The target is a PTS EIIA type-2 domain-containing protein from Gemella, possibly a single domain of it: MAMKFRVFNNEKKVRLEDIYIDVARYLESNSWIFSKQIFLKDLETREELGCIKVDENFYLPHLVNNNIKENIVVRVDDFEDDVLFILIKENDKEAENKARNIVRNLLIENKRNIILKSNKKKFEEISKYV

The starting binder is a nanobody (VHH): QVQLQESGGGLVQPGGSLRLSCAASGLTGKIFAMSWYRQAPGKERELVATTSDDDGNAQYADSVKGRFTISRDNAKNTVSLQMNSLKPEDTAVYYCNLVSEEDGFFRFYWGQGTQVTVSS

Structure prediction before any mutation:
Amino acid sequence: MAMKFRVFNNEKKVRLEDIYIDVARYLESNSWIFSKQIFLKDLETREELGCIKVDENFYLPHLVNNNIKENIVVRVDDFEDDVLFILIKENDKEAENKARNIVRNLLIENKRNIILKSNKKKFEEISKYV
Amino acid sequence: QVQLQESGGGLVQPGGSLRLSCAASGLTGKIFAMSWYRQAPGKERELVATTSDDDGNAQYADSVKGRFTISRDNAKNTVSLQMNSLKPEDTAVYYCNLVSEEDGFFRFYWGQGTQVTVSS
């Protein structure tokens, strides 16, 4: 099943938690998740289990569960830090492997920059480049 | 719970060599990748070298290619960085990074850093 890549433009939020709320609403309004309330609870639970912060300026909130309706990667633009969501449907092994490849690419400087710093069009067609 | 212990930093003359080591303890998932980053005074932290799965997939910053070698000892959960032909520009705090994976969940861990100084 294909993985979607989308840019979400931050609307002047300064706290990561407010970004999460806006992205949850965005995902629900597009029918890519079943419930924004469950999504936010899932992120909170996931953060309690470990470090989703990749480094000082980069967060990788990610979920694999049955609230996810579409495999999707969302990059948040216009925020001080880099934020990349990776959202995978439960029991989708092909999508899980694609997520692993994304994480590998984030470790390689030039491939990380393609993911995090490319323009919206290039990001939304990222499978051509990574 | 997960702790990374870096060692091997120090003062060395230009052209010299150092070997950094980073040992992981308390790991509950599988090692997905181990990496070395560095941060010089007044500069942003940058990737130096990374390896995932095994040494066959190693990647390096252009500035260190041919001089630095990353290697992993999976039995000891240890990553090492052999640094040869050191230059003053390599002066920085070097940080170990570990990415673990369990059931599609990735966790990122950082060491405390070890100072490398290349000076006459």

The site includes the target's helical residues Arg46, Leu49, Arg100, Val103, Arg104 and Leu107, strand residues His62 and Val64, and loop residues Gly50, Val54 and Ile108. Numbering is sequential along each chain and follows no antibody scheme.

At the start, binder Phe32 in CDR1 lies against target Arg100, Val103 and Arg104. In CDR3, binder Phe105 meets target Arg46 and Leu49, binder Phe106 meets target His62, Arg100 and Val103, and binder Phe108 meets target Val54 and Leu60. All structures and outcomes here are computed, and none is confirmed by experiment. Each mutant is made from the running best, initially the starting nanobody, and is compared with it.

Problem: What do the CDR3 edits F106T + R107Y + Y109I do to the nanobody?

Solution: They make it far less likely to bind, by the model. Originally, binder Phe106 adds a backbone hydrogen bond with target His62 to its packing, binder Arg107 hydrogen-bonds to the backbone of target Leu49, and binder Tyr109 has no consistent partner. The mutant cannot be placed reliably, so its contacts are unknown. Trading a broad ring for small, polar threonine is one plausible cost.

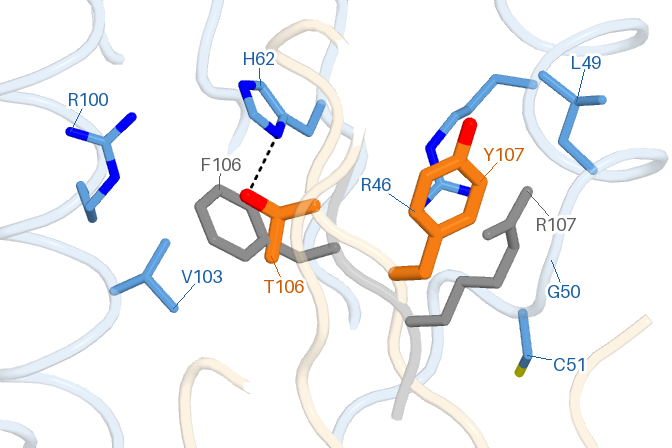
F106T + R107Y near target Leu49, His62 and Arg100, with old side chains gray, new ones orange and target residues blue. Throughout, dashed lines are the polar contacts of just the one model drawn; some don't hold up in repeat predictions, and the text doesn't count them.

Problem: How does F32S + V99F + F106L, spanning CDR1 and CDR3, compare with the start?

Solution: It is computed to be strongly unfavorable, and its position on the target is uncertain. Binder Val99 only grazes target Leu107 beforehand, whereas binder Phe32 and Phe106 both cover target Arg100 and Val103. A new ring at 99 apparently cannot replace those two, and may do harm itself.

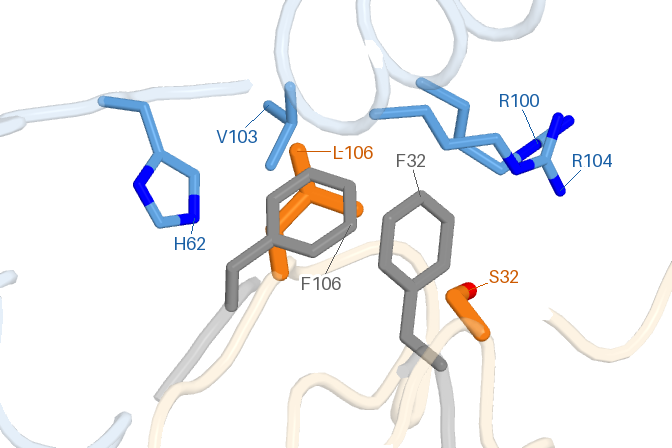
F106L + F32S beside target His62, Arg100, Val103 and Arg104.

Problem: What follows from E101Y + F106H in CDR3?

Solution: By the model, binding becomes much less likely. Binder Glu101 forms a salt bridge with target Arg100 that neutral tyrosine cannot reproduce, and histidine is smaller and more polar than phenylalanine. Either change could matter, but the mutant yields no dependable arrangement to inspect.

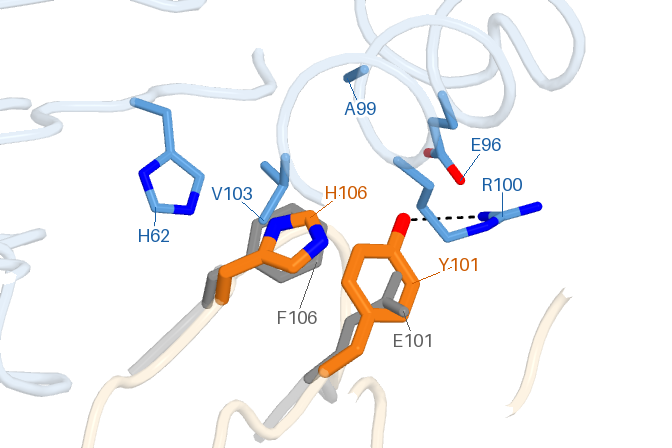
F106H + E101Y with target His62, Glu96, Arg100 and Val103.

Problem: S52G + G104L removes a side chain in CDR2 and adds one in CDR3. What is the effect?

Solution: The pair is computed to be favorable, and this mutant becomes the running best. Binder Gly104 hardly reaches target His62 and Val64, while leucine settles against target Val64, Glu96 and Arg100. Binder position 52 gives up only a faint contact with target Arg104. The added nonpolar packing is the likelier source of the gain, though neither edit is tested alone.

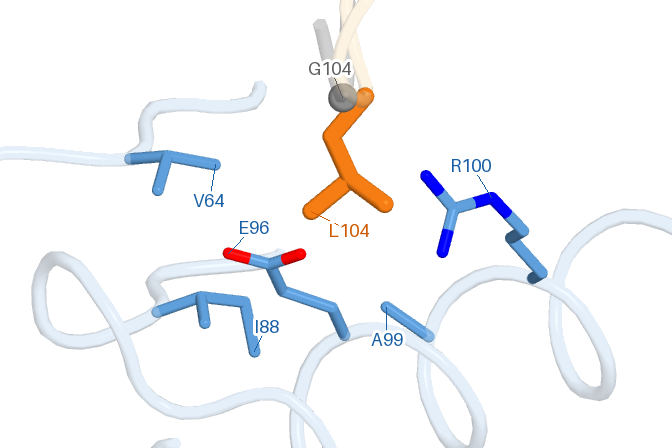
G104L among target Val64, Glu96 and Arg100.

Problem: Does F32L + F105M, exchanging two rings for flexible nonpolar chains, help or hurt?

Solution: It hurts, leaving the mutant less likely to bind, by the model. Binder Leu32 keeps target Val103 and Arg104 but no longer reaches target Arg100. Binder Met105 touches target Arg46 and Leu49 just as phenylalanine does, which suggests that the cost lies in the reduced coverage at 32.

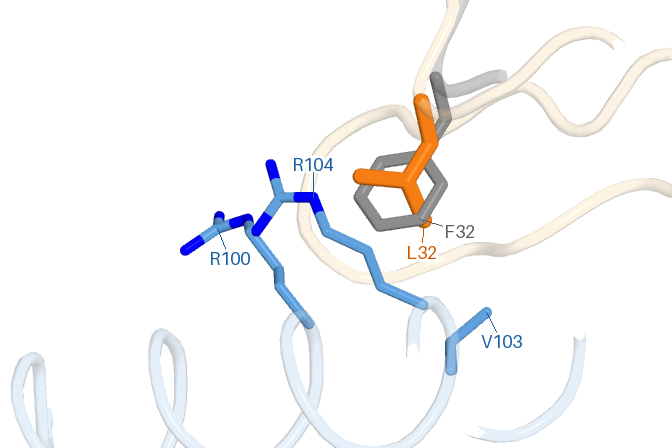
F32L facing target Arg100, Val103 and Arg104.

Problem: How does F32V + N97S + F108L fare, with position 97 at the base of CDR3?

Solution: The computed effect is very unfavorable. Binder Val32 loses the ring's packing and merely brushes target Leu107. Binder Leu108 retains target Val54 but not Leu60, and binder Trp110 loses its hydrogen bond to the backbone of target Val54. Position 97 has no lasting contact either way. The smaller side chains probably leave the interface underfilled.

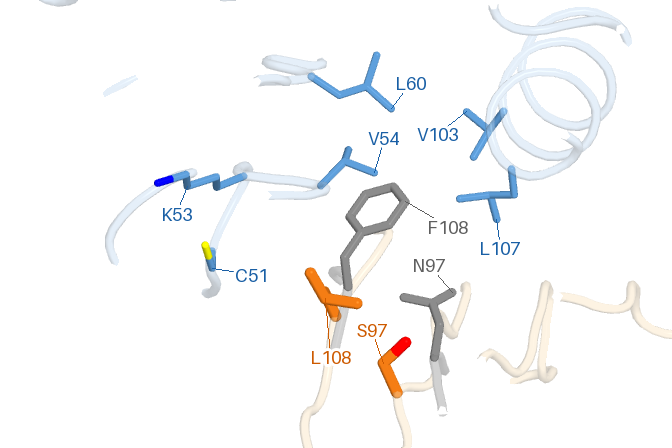
F108L + N97S with target Val54, Leu60 and Leu107.

Problem: What happens with F32Y + N97V + F106Y, which gives two rings a hydroxyl?

Solution: This mutant is far less likely to bind, by the model. Binder Tyr32 hydrogen-bonds to the backbone of target Arg100 and Arg104, and binder Tyr106 adds a backbone hydrogen bond with target Arg46. Both keep target Val103, but they and binder Glu101 all stop packing against target Arg100. Binder Val97 stays out of contact. The new polar bonds seem a poor exchange for the lost packing.

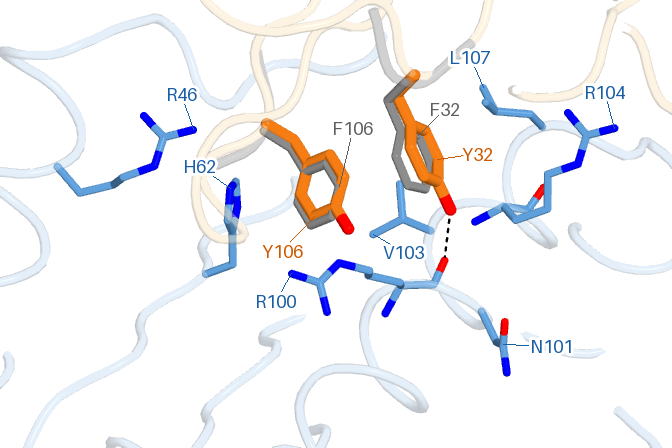
F106Y + F32Y around target Arg46, His62, Arg100 and Arg104.

Problem: F32Q + N97W takes a ring from CDR1 and places one in CDR3. How does it compare?

Solution: It is computed to be highly unfavorable. Binder Trp97 newly reaches target Val54 and Leu107, and binder Ala33 also meets that leucine. Binder Gln32, however, offers only a hydrogen bond to target Arg104, so the gains may not repay the loss of broad coverage along the helix.

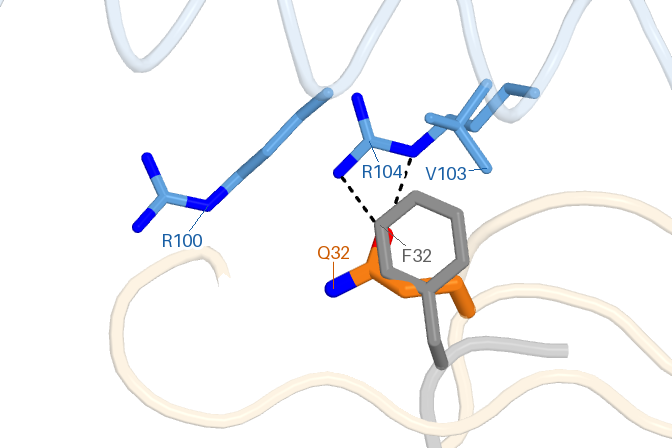
F32Q next to target Arg100, Val103 and Arg104.

Problem: What is the result of V99L + L104N + F105I, all in CDR3?

Solution: Binding is much less likely, by the model. Binder Leu99 touches target Leu107, as valine does. Binder Asn104 hydrogen-bonds to target Glu96 and Arg100 but loses leucine's packing against the arginine, and binder Ile105 keeps target Arg46 without Leu49. Burying a polar amide carries a desolvation cost that may contribute, although the edits cannot be separated.

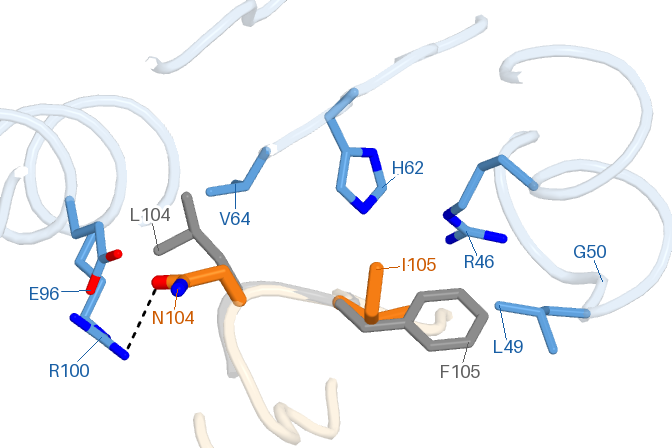
L104N + F105I with target Arg46, Leu49, Glu96 and Arg100.

Problem: G52D + V99I adds a charge to CDR2 and a carbon to CDR3. Which way does it go?

Solution: The combination is computed to be unfavorable. Binder Asp52 gains a salt bridge with target Arg104 where glycine has no partner, and binder Ile99 still rests on target Leu107. These contacts do not explain the decline.

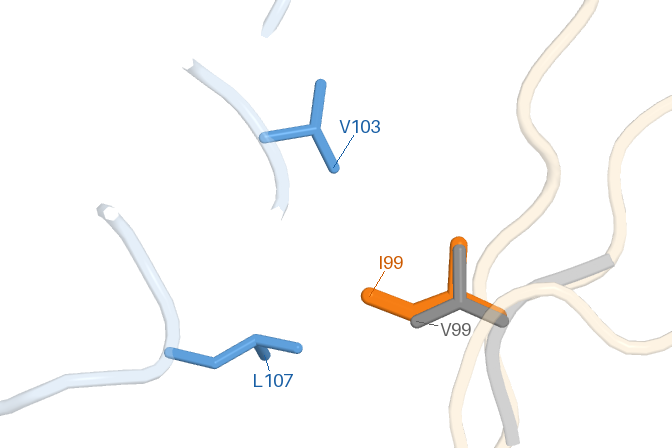
V99I beside target Val103 and Leu107.

Problem: How does the running best respond to F106M + F108D in CDR3?

Solution: It becomes far less likely to bind, by the model, and no trustworthy complex emerges. Methionine lacks the flat face that binder Phe106 presents to target His62, Arg100 and Val103. Aspartate would bring a charge to nonpolar target Val54 and Leu60, probably a poor match.

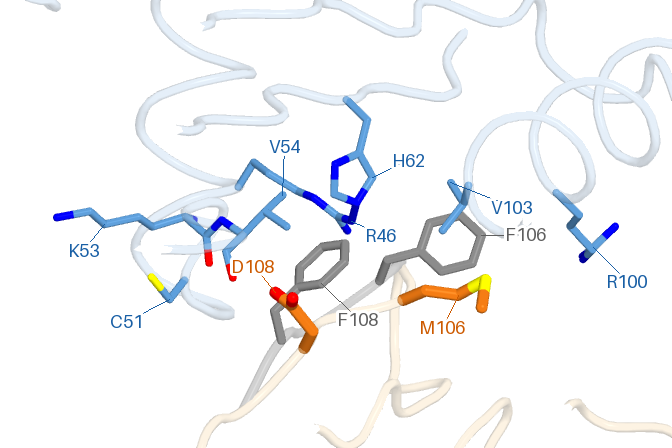
F106M + F108D, overlaid on the earlier design's pose, with target Val54, His62, Arg100 and Val103.

Problem: What comes of G52F + F105I, adding a ring in CDR2 and removing one in CDR3?

Solution: The computed effect is strongly favorable, and both edits join Leu104 in the running best. Where glycine is idle, binder Phe52 spreads over target Arg104, Leu107 and Ile108. Binder Phe32 and Leu47 now also meet target Leu107, whose backbone gains a hydrogen bond from binder Thr50. Meanwhile, binder Ile105 only skims target Arg46, Leu49 and His62, and binder Glu101 loses its packing against target Arg100. The cluster around target Leu107 is therefore the more plausible cause.

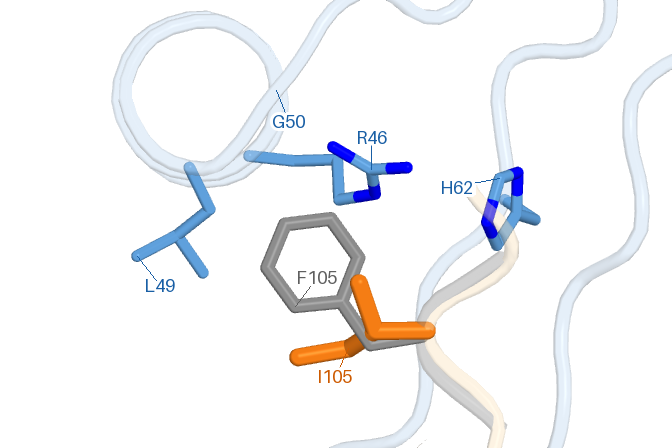
F105I near target Arg46, Leu49 and His62.

Problem: Each edit in F52Y + E101D + F106W stays within its chemical family. What is the outcome?

Solution: The mutant is less likely to bind, by the model. Binder Tyr52 gains a hydrogen bond to the backbone of target Arg104 but releases target Ile108. Binder Asp101 preserves the salt bridge, and binder Trp106 extends to target Ile86 and Ala99. Binder Arg107 also ends up near the like charge of target Arg46. That repulsion and the reduced packing at 52 may outweigh the additions.

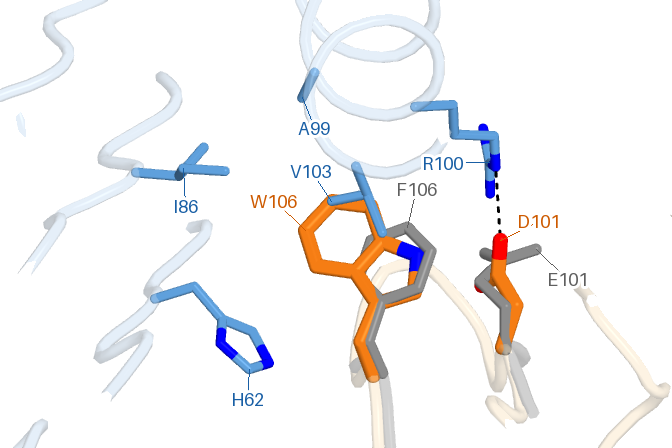
F106W + E101D among target His62, Ile86, Ala99 and Arg100.

Problem: Where does S100T + R107V in CDR3 leave the design?

Solution: It is computed to be about neutral, so the running best stands. Binder Val107 exchanges arginine's hydrogen bond to the backbone of target Leu49 for packing against target Gly50, while position 100 remains uninvolved. Binder Ile105 closes on target Arg46 and Leu49, and binder Phe108 forms a main-chain hydrogen bond with target Cys51. Gains and losses appear to balance.

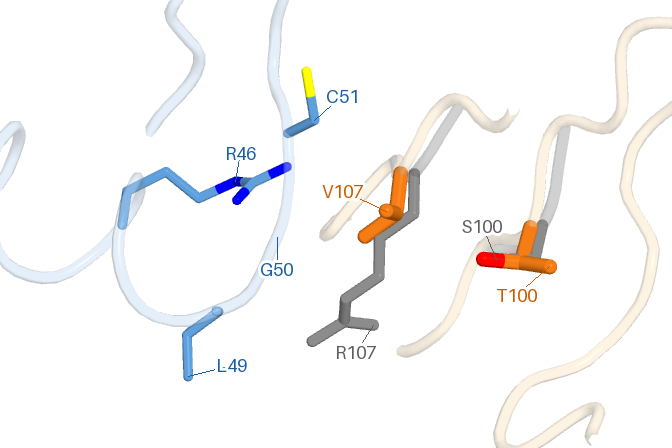
R107V + S100T with target Arg46, Leu49, Gly50 and Cys51.

Problem: What does A58T + L104V + R107V do across CDR2 and CDR3?

Solution: By the model, it makes binding more likely, and all three edits are carried forward. Binder Val104 keeps target Val64 and Glu96 but leaves target Arg100, against which binder Glu101 packs again. Binder Val107 meets target Gly50, and position 58 has no regular partner before or after. In the framework, binder Gln39 hydrogen-bonds to target Glu56 and binder Arg45 forms a salt bridge with target Asp55. Binder Phe108 loses target Leu60. A small overall shift may explain the benefit, which cannot be assigned to one edit.

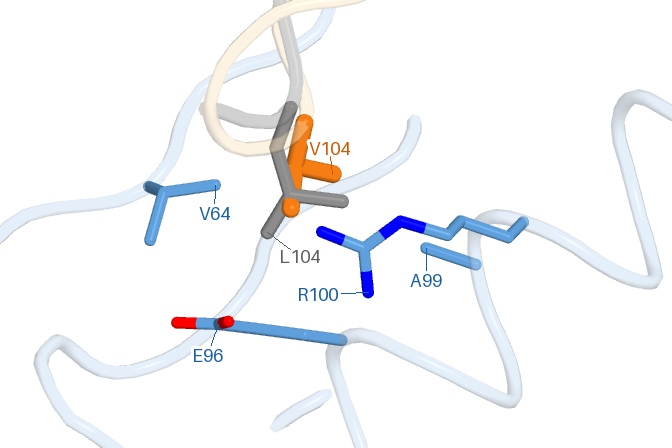
L104V beside target Val64, Glu96 and Arg100.

Problem: N57S + F108G shortens one residue in CDR2 and one in CDR3. How does it fare?

Solution: It is computed to be unfavorable. Binder Ser57 turns a marginal contact with target Arg104 into a hydrogen bond. Binder Gly108, though, gives up target Val54 and Leu107 and scarcely reaches target Cys51, while the salt bridge from binder Arg45 disappears. The missing ring is the likely cost.

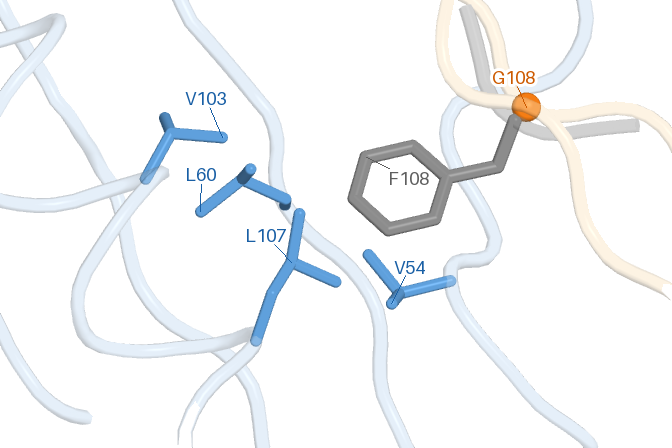
F108G with target Val54, Leu60 and Leu107.

Problem: F52S + I105F restores two starting residues. What is the effect?

Solution: The mutant is far less likely to bind, by the model. Binder Phe105 contacts target Arg46 and Leu49, as isoleucine does, but binder Ser52 leaves target Leu107 and Ile108 and only grazes target Arg104. Binder Phe32 also loses target Leu107, and the framework bonds to target Asp55 and Glu56 break, although binder Phe108 regains target Leu60. This again suggests that the ring at 52 matters.

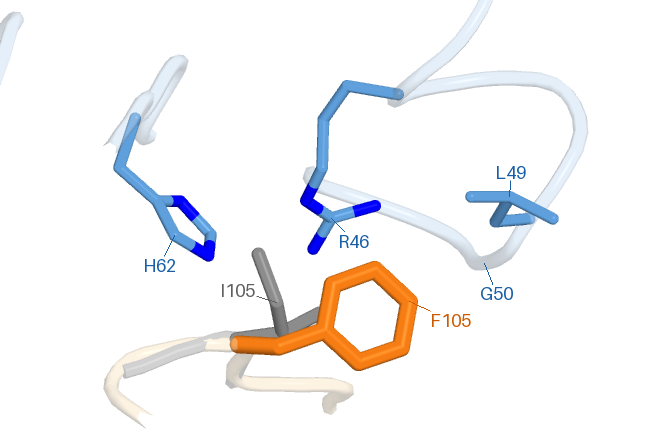
I105F near target Arg46, Leu49 and His62.

The overall best carries S52F + A58T + G104V + F105I + R107V. It has a confidently predicted interface and, by the model, is far more likely to bind than the start. Its sequence is: QVQLQESGGGLVQPGGSLRLSCAASGLTGKIFAMSWYRQAPGKERELVATTFDDDGNTQYADSVKGRFTISRDNAKNTVSLQMNSLKPEDTAVYYCNLVSEEDVIFVFYWGQGTQVTVSS

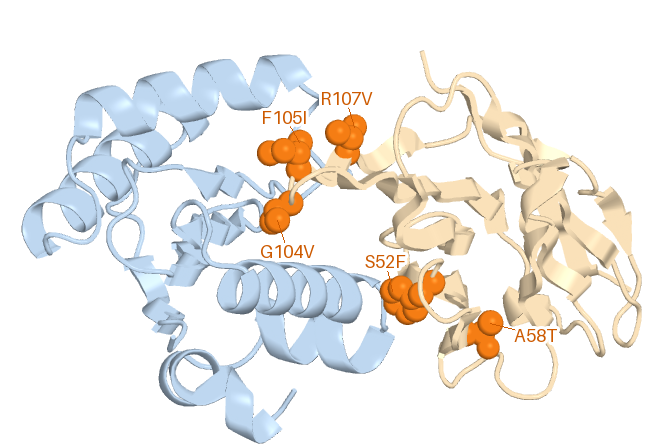
The final complex, with the target pale blue, the binder pale orange and side chains that differ from the start as orange spheres.

For this target, the predictions favor broad nonpolar coverage of its surface from Arg100 to Ile108. Phenylalanines at binder positions 32, 52 and 106 supply it, with the last also engaging target His62, and binder Phe108 spans target Val54 and Leu107. Every mutant replacing one of these rings is computed to be unfavorable, although no edit is tested singly.

Around this core, the predictions favor leucine or valine at binder 104, facing target Val64, and accept isoleucine at 105 and valine at 107. The best design also keeps binder Val99 against target Leu107. Acidic residues complement the target's arginines: binder Glu101 pairs with target Arg100, and binder Asp54 and Asp55 pair with target Arg104. Binder framework residues Gln39, Arg45 and Trp110 hold the target loop from Val54 to Glu56.

The predictions argue against shrinking the core rings or making them polar, even with tyrosine's hydroxyl. They also discourage giving up packing for a new hydrogen bond, or assuming that an extra salt bridge will improve a design.